# Minibinder mutants against a RidA family protein

The target is a RidA family protein from Pseudomonadota.

Target sequence: MKREALRVEPISSAEVPIERQSELVMEQMKLCLETAGASLDSVMKCNVYCTSTKHFAAFNAVYARYFPNYPPARIFVCTPEWFGPFDVEIDCIAMM

Starting binder: HPRPRIIRLRFHLPSEDELIVRVWADEDVKRRLSELDWPDYELIERRVEDGVLILRLRRRPRR

Folding the sequences together gives this model.
Amino acid sequence: MKREALRVEPISSAEVPIERQSELVMEQMKLCLETAGASLDSVMKCNVYCTSTKHFAAFNAVYARYFPNYPPARIFVCTPEWFGPFDVEIDCIAMM
Amino acid sequence: HPRPRIIRLRFHLPSEDELIVRVWADEDVKRRLSELDWPDYELIERRVEDGVLILRLRRRPRR
């Protein structure tokens, strides 16, 4: 490999804090669940994908605000390769 | 027999202004999400790929 692993270094990711990225995603998740007739309370599992373990504390502080009681099962996974400027992706599975 | 209904959502941020949502759900849920009027986003693309609804959203230009 003539360069280190494939990576994205967009200016926008350097200017957007993890907390902001986390809030954007968590707010849209809440909205989608409620529109579907579910809610955050019915989420069974979340998979969280980040570019580095160093983001965990900031992400977790935001995440916990959306699940104040019994948070769902969660996997936190770091992946060094990823398309796009942002450092966090999340998926969830919920019961309706 | 009851059939549990589940929904899976995945959120991806390709840029500061865009959000992609992937939806694994029944047709009623996919229809509701396709018709959602997002408060801070405009739906710019809707498609289905292998049964998965894909919504591309762009943040409204107010900043």
């Amino acid at each position: 490999m003539k360069r280190e692993a494939l990576r994205v270094e967009p200016i926008s990711s350097a200017e957007v804090p993890i907390e902001r990225q986390s809030e954007l995603v968590m707010e849209q998740m809440k909205l989608c669940l409620e529109t579907a007739g579910a809610s955050l309370d019915s989420v069974m599992k979340c998979n969280v994908y980040c570019t580095s373990t160093k983001h965990f504390a900031a992400f977790n502080a935001v995440y916990a605000r959306y699940f104040p009681n019994y948070p769902p099962a969660r996997i936190f996974v770091c992946t060094p390769e990823w398309f796009g400027p942002f450092d966090v992706e999340i998926d969830c599975i919920a019961m309706m | 027999h009851p059939r549990p209904r589940i929904i899976r959502l995945r959120f991806h941020l390709p840029s500061e202004d865009e959000l992609i949502v992937r939806v694994w759900a029944d047709e009623d849920v996919k229809r509701r999400l396709s018709e959602l009027d997002w408060p801070d986003y405009e739906l710019i693309e809707r498609r289905v790929e292998d049964g998965v609804l894909i919504l591309r959203l762009r943040r409204r230009p107010r900043r």

All structures and effects on binding described here were computed, not measured.

## Pro39 to Ile

The first mutant of the starting binder, the initial parent, replaced Pro39, a loop residue resting against the target's Leu31. The swap was predicted to be deleterious and was dropped. Ile39 found no lasting contact with the target. Proline restricts the backbone, and that rigidity may have held the loop near Leu31.

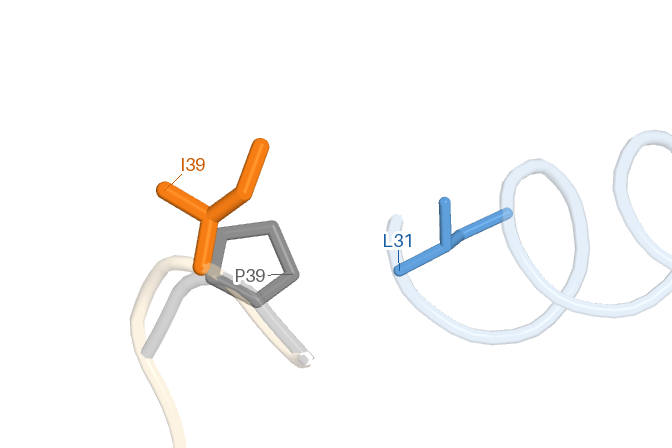
Pro39 to Ile beside target Leu31, with the old side chain gray, the new one orange and the target's residues blue. These views use one predicted model apiece and draw its polar contacts as dashes; a bond that most other predictions lack is treated as absent in the text.

## Glu16 to Gln and Trp38 to Ala

Both swaps fell in binder loops, where Glu16 lay against target Val16 and Phe86, and Trp38 covered target Gln28, Leu31 and Cys32. Together they were predicted to be neutral, so the parent stayed. Gln16 only grazed the target, and Ala38 kept just Leu31. The large ring seemed dispensable, although the two swaps could have offset each other.

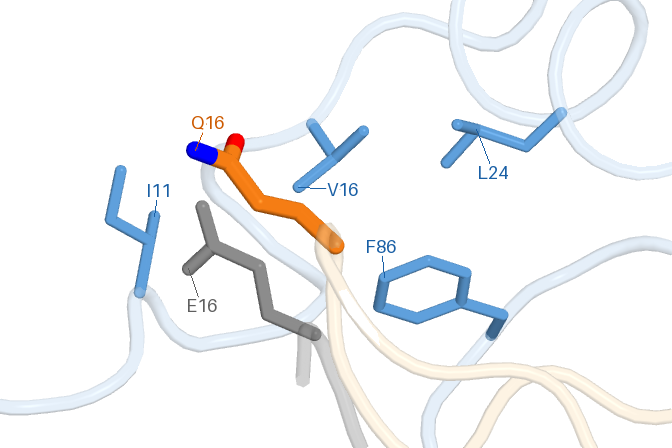
Glu16 to Gln, with target Ile11, Val16, Leu24 and Phe86.

## Tyr41 to Ile

Tyr41, on the binder's third strand, leaned against Gln28 in a target helix. Isoleucine here was predicted to destabilize the complex and was not kept. It merely brushed target Gln28 and Leu31, probably because its shorter, branched side chain lacked the ring's reach.

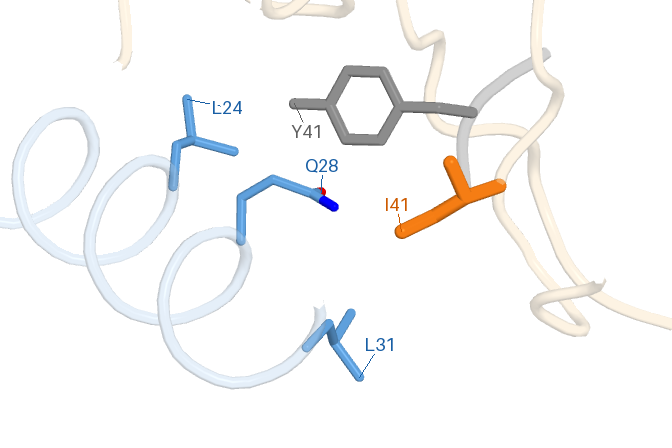
Tyr41 to Ile, with target Leu24, Gln28 and Leu31.

## Pro14 to Ala and Glu16 to Pro

Pro14, on the binder's first strand, skimmed target Gly84 and Pro85, while Glu16 met target Val16 and Phe86. This mutant was predicted to be beneficial and became the parent. Ala14 lay only lightly against target Phe86, and Pro16 against Pro85. Elsewhere, binder Arg32 gained a hydrogen bond to the backbone of target Thr35 and contact with Ala36, and binder Arg59 no longer sat close to the like-charged target Arg20. Moving the proline may have reshaped the loop favorably, but neither swap was tested alone.

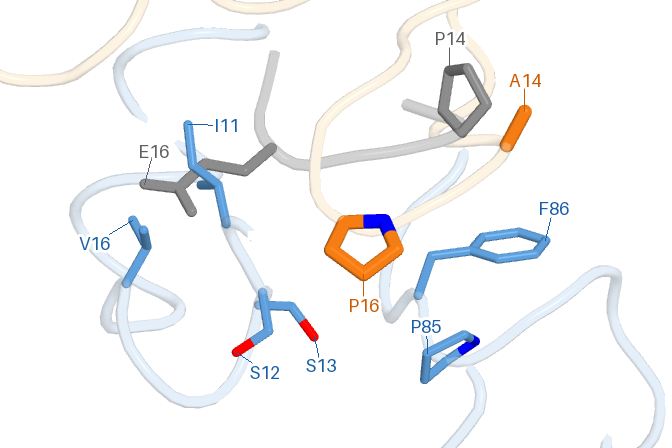
Pro14 to Ala and Glu16 to Pro, with target Ile11, Ser12, Ser13, Val16, Pro85 and Phe86.

## Arg32 to Lys

From the binder's helix, Arg32 hydrogen-bonded to the target's Thr35 backbone and touched its Ala36. The predicted effect of lysine was neutral, and arginine was retained. Lys32 hardly reached Thr35, which suggested that the hydrogen bond contributed little.

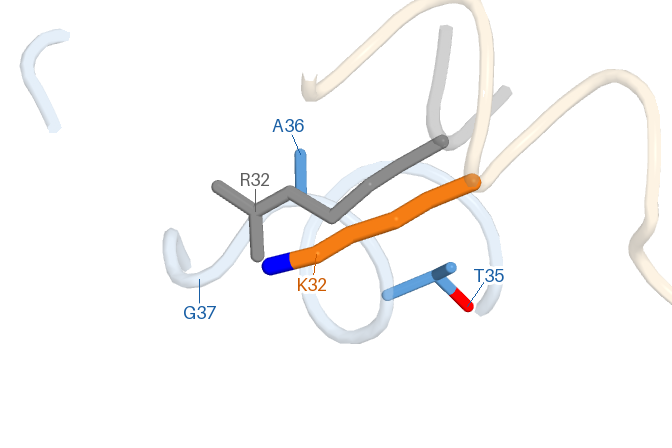
Arg32 to Lys, with target Thr35, Ala36 and Gly37.

## Arg5 to Asn and Arg59 to Tyr

The binder's loop residue Arg5 lay against target Met96 and shared a backbone hydrogen bond with it. Arg59, on the fourth strand, grazed target Ile11, Val16 and Leu24. The pair was predicted to leave stability unchanged and was set aside. Asn5 preserved both interactions, consistent with a backbone bond needing no particular side chain. Tyr59 settled against Ile11 and Leu24 without evident net benefit.

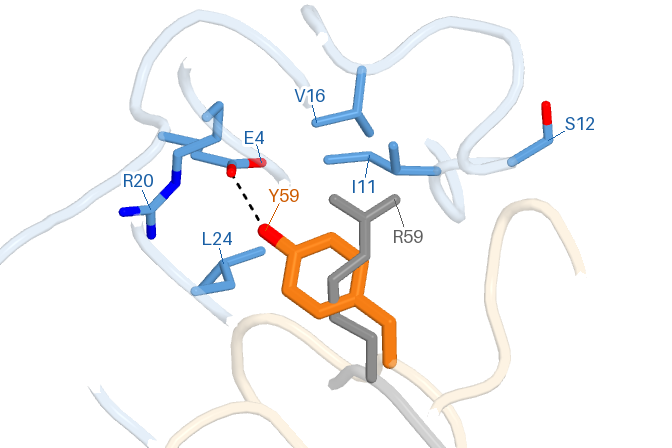
Arg59 to Tyr, with target Glu4, Ile11, Ser12, Val16, Arg20 and Leu24.

## Leu36 to Phe

Leu36, in a binder loop, touched target Leu31. The mutant was predicted to be deleterious, leaving the parent in place. Phe36 reached both Leu31 and Thr35, but binder Arg10 lost its salt bridge to target Asp91, and binder Leu13 moved from target Val25 to Leu24. The bulkier ring may have gained local contact at the expense of the fit elsewhere.

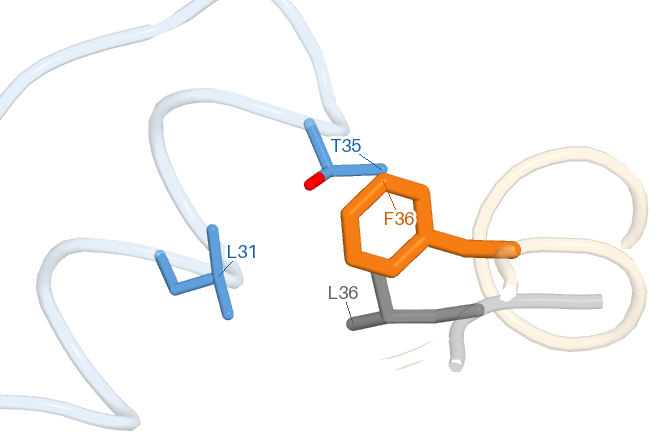
Leu36 to Phe, with target Leu31 and Thr35.

## Ile7 to Asp and Val29 to Ala

Ile7, on the binder's first strand, paired its backbone with target Ala94 and nestled against Ala94 and Met96. Val29, in the binder's helix, touched target Ala36 and Met96. These swaps were predicted to destabilize the complex severely and were discarded. Both new residues made only glancing contact, and the backbone bonds to Ala94 and Met96 disappeared. Putting a charge into this nonpolar patch while shrinking another of its side chains probably loosened the strand pairing.

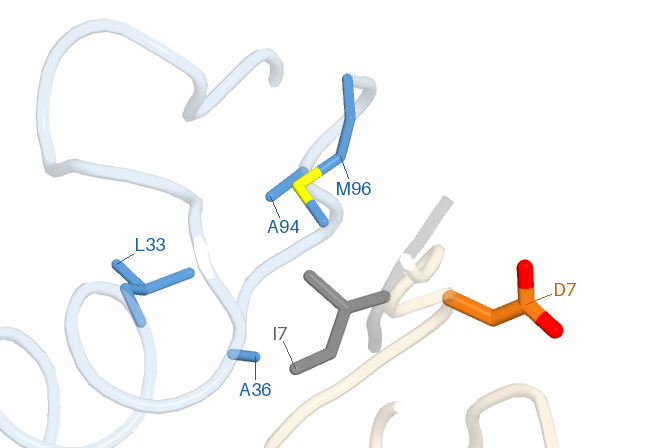
Ile7 to Asp, with target Leu33, Ala36, Ala94 and Met96.

## Arg8 to His and Leu19 to Tyr

Binder Arg8 formed a salt bridge with target Asp91 and lay across Ile93, while Leu19, on the binder's second strand, met target Gln28. The combination was predicted to be strongly deleterious and went no further. His8 kept Ile93 but lost the salt bridge. Tyr19 still met Gln28, but binder Phe11 came away from target Val25. Crowding by tyrosine was one possible cause, though the swaps were not separated.

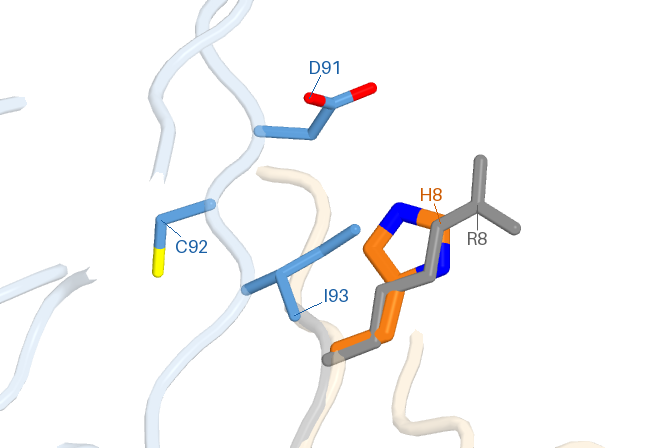
Arg8 to His, with target Asp91, Cys92 and Ile93.

## Arg5 to Trp and Leu36 to Phe

This mutant revisited binder Arg5, bonded to target Met96, and binder Leu36, next to target Leu31. A large destabilization was predicted, and neither swap was adopted. Trp5 kept the Met96 interactions and Phe36 again added Thr35, while the salt bridge from binder Arg10 broke again. Since Phe36 alone had cost less, tryptophan probably added to the penalty, perhaps by separating binder Val29 from Met96.

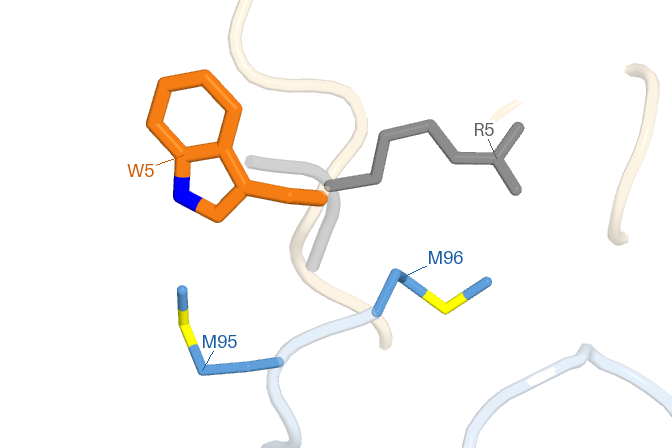
Arg5 to Trp, with target Met95 and Met96.

## Ala14 to Leu

The binder's Ala14 sat at the fringe of target Phe86. Leucine was predicted to be neutral, so alanine remained. Leu14 only skimmed target Pro85 and Phe86, suggesting that this position offered little for a larger hydrophobic group to fill.

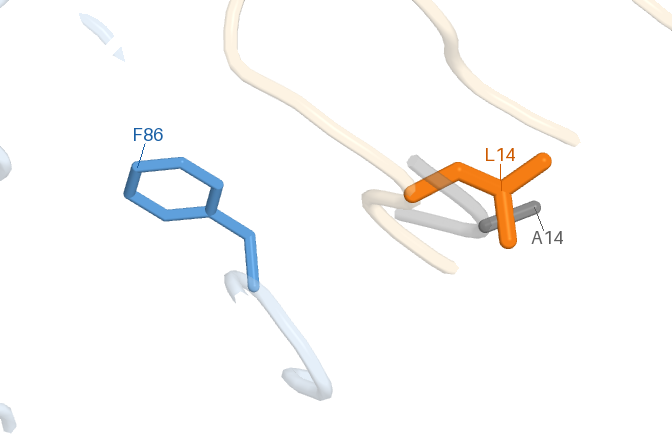
Ala14 to Leu, with target Phe86.

## Ile7 to Leu and Arg8 to Tyr

In the binder's first strand, Ile7 contacted target Ala94 and Met96, and Arg8 contacted target Asp91 and Ile93. The double swap was predicted to be deleterious and was rejected. Leu7 held the backbone bond to Ala94 but lost the side-chain packing. Tyr8 hydrogen-bonded to Asp91 and lay along Asp91, Cys92 and Ile93. Isoleucine's branching suits a strand, so its loss may have mattered, but tyrosine could also have contributed.

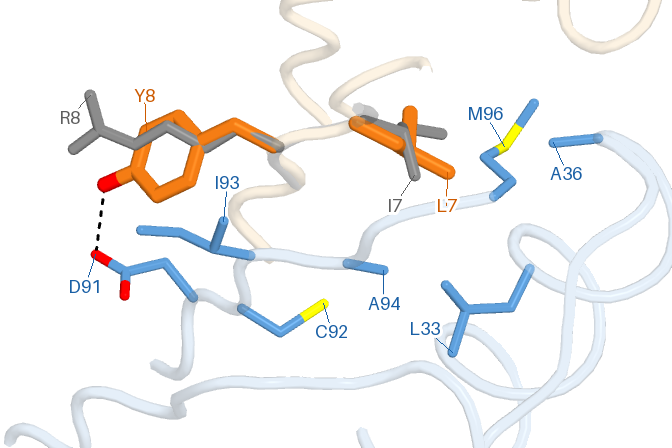
Ile7 to Leu and Arg8 to Tyr, with target Leu33, Ala36, Asp91, Cys92, Ile93, Ala94 and Met96.

## Arg8 to Lys and Leu13 to Phe

Binder Arg8, the partner of target Asp91, was swapped along with Leu13, which touched target Val25 and Phe86. The prediction was neutral, and the parent stood. Lys8 kept only target Ile93, and Phe13 retained leucine's neighbors. Binder Arg10 also lost its salt bridge, while His12 gained a hydrogen bond to target Glu89. Lost bridges to Asp91 therefore seemed insufficient to explain the earlier penalties.

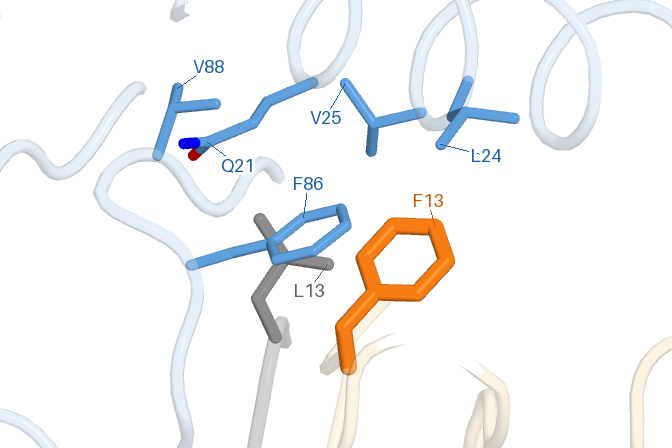
Leu13 to Phe, with target Gln21, Leu24, Val25, Phe86 and Val88.

## Trp38 to Ser

In this parent, the loop residue Trp38 lay against target Gln28 and Cys32. Serine was predicted to stabilize the complex, and the mutant became the new parent. The binder shifted, bringing Ser38 against target Leu31, binder Leu13 and Leu19 against target Leu24, and binder Pro16 against target Phe86, while some other contacts lapsed. Removing the ring may have let the binder reseat along the target helix. Alanine had brought no predicted gain here, but it came with another swap and on a different parent.

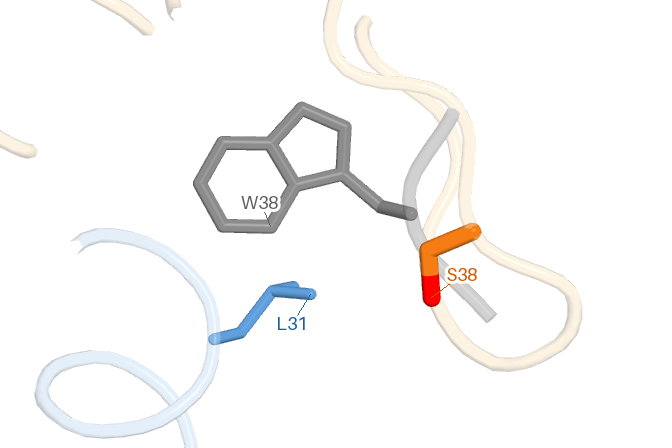
Trp38 to Ser beside target Leu31, with the old binder superimposed on the new pose.

## Arg8 to Glu and Phe11 to Leu

Binder Arg8 still bridged to target Asp91. Phe11, on the same strand, bonded to the backbone of target Ile90 and sat among Val25, Gln28, Met29, Cys32 and Ile90. Despite the charge reversal, the mutant was predicted to be neutral, and it was not carried forward. Glu8 kept target Ile93 without the salt bridge. Leu11 gave up Val25 and Cys32, but binder Leu9 gained Met29 and Cys32, possibly compensating for the missing ring.

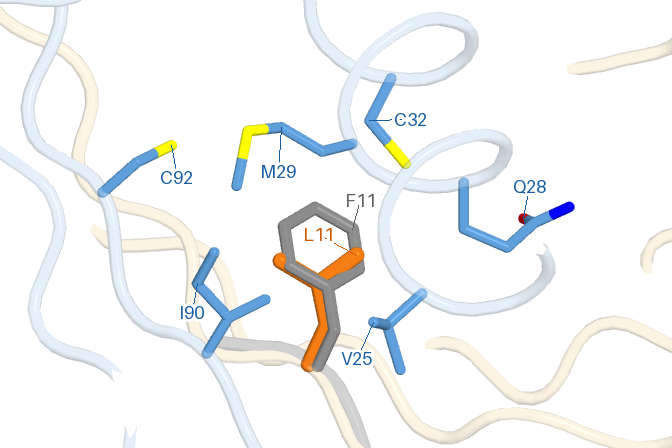
Phe11 to Leu, with target Val25, Gln28, Met29, Cys32, Ile90 and Cys92.

## Arg5 to Ile and Arg62 to Asp

Binder Arg5 paired with target Met96, whereas Arg62, near the binder's C-terminus, had no stable target contact. The swaps were predicted to destabilize the complex and were abandoned. Asp62 stayed free, but the pose changed: Ile5 took over Ile7's backbone bond to target Ala94, binder Arg3 paired with Met96, and Arg8 left Asp91 and Ile93. Isoleucine may have competed for Ile7's site and pulled this segment out of register.

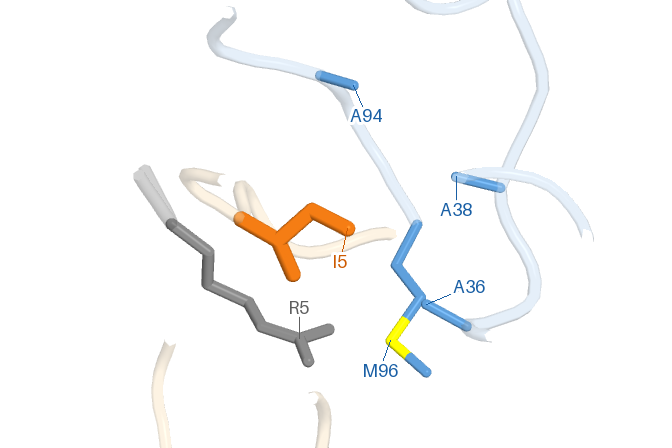
Arg5 to Ile, with target Ala36, Ala38, Ala94 and Met96 and the old binder superimposed on the new pose.

## Leu9 to Val and Arg10 to Met

Midway along the binder's first strand, Leu9 touched target Leu33 and Cys92 and bonded to the Cys92 backbone, while Arg10 rested on target Asp91. This pair was predicted to be highly deleterious and was not retained. Val9 kept only the backbone bond, Met10 still touched Asp91, and binder Leu19 lost target Leu24 and Val25. Valine was probably too short to fill leucine's site, although losing a positive charge near Asp91 may also have counted.

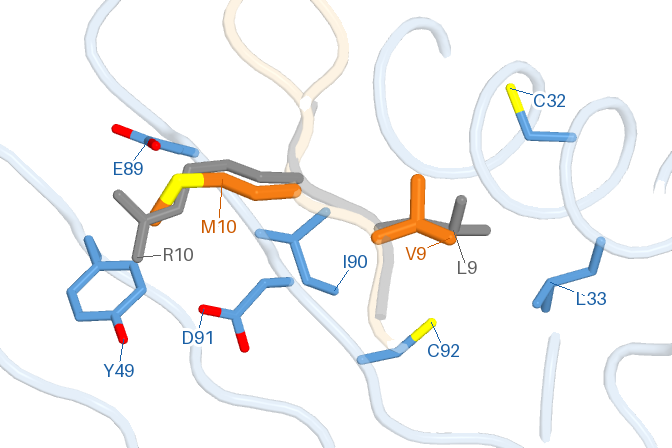
Leu9 to Val and Arg10 to Met, with target Cys32, Leu33, Tyr49, Glu89, Ile90, Asp91 and Cys92.

## What the predictions favored

The best design carried Pro14 to Ala, Glu16 to Pro and Trp38 to Ser. It was predicted to form a far more stable complex than the starting binder, with a confidently modelled interface.

Final binder: HPRPRIIRLRFHLASPDELIVRVWADEDVKRRLSELDSPDYELIERRVEDGVLILRLRRRPRR

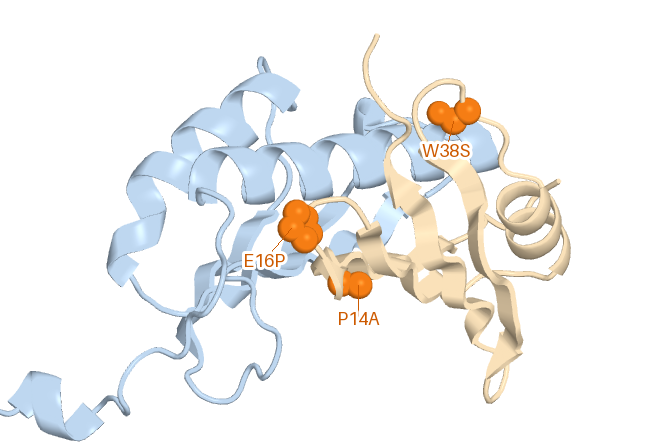
The final complex, with the target pale blue, the binder pale orange and the side chains that differ from the start as orange spheres.

The predictions favored a binder strand running along the target's edge, with backbone bonds from binder positions 5, 7, 9 and 11 to target Met96, Ala94, Cys92 and Ile90. Hydrophobic side chains suited this strand: isoleucine at 7, leucine at 9, and phenylalanine or leucine at 11 and 13. Position 5 did best with a polar residue. Position 8 accepted either charge in double mutants, so its salt bridge appeared optional.

Against the target helix bearing Leu24, Gln28 and Leu31, the favored binder residues were Leu19, Leu36, a small Ser38, Pro39 and the long, aromatic Tyr41. Ala14 with Pro16 suited the region near target Phe86.

The predictions argued against phenylalanine at binder position 36 and isoleucine at 39 or 41. On the weaker evidence of paired swaps, they also disfavored a charge at 7, shorter side chains at 9 or 29, tyrosine at 19 and large hydrophobic residues at 5.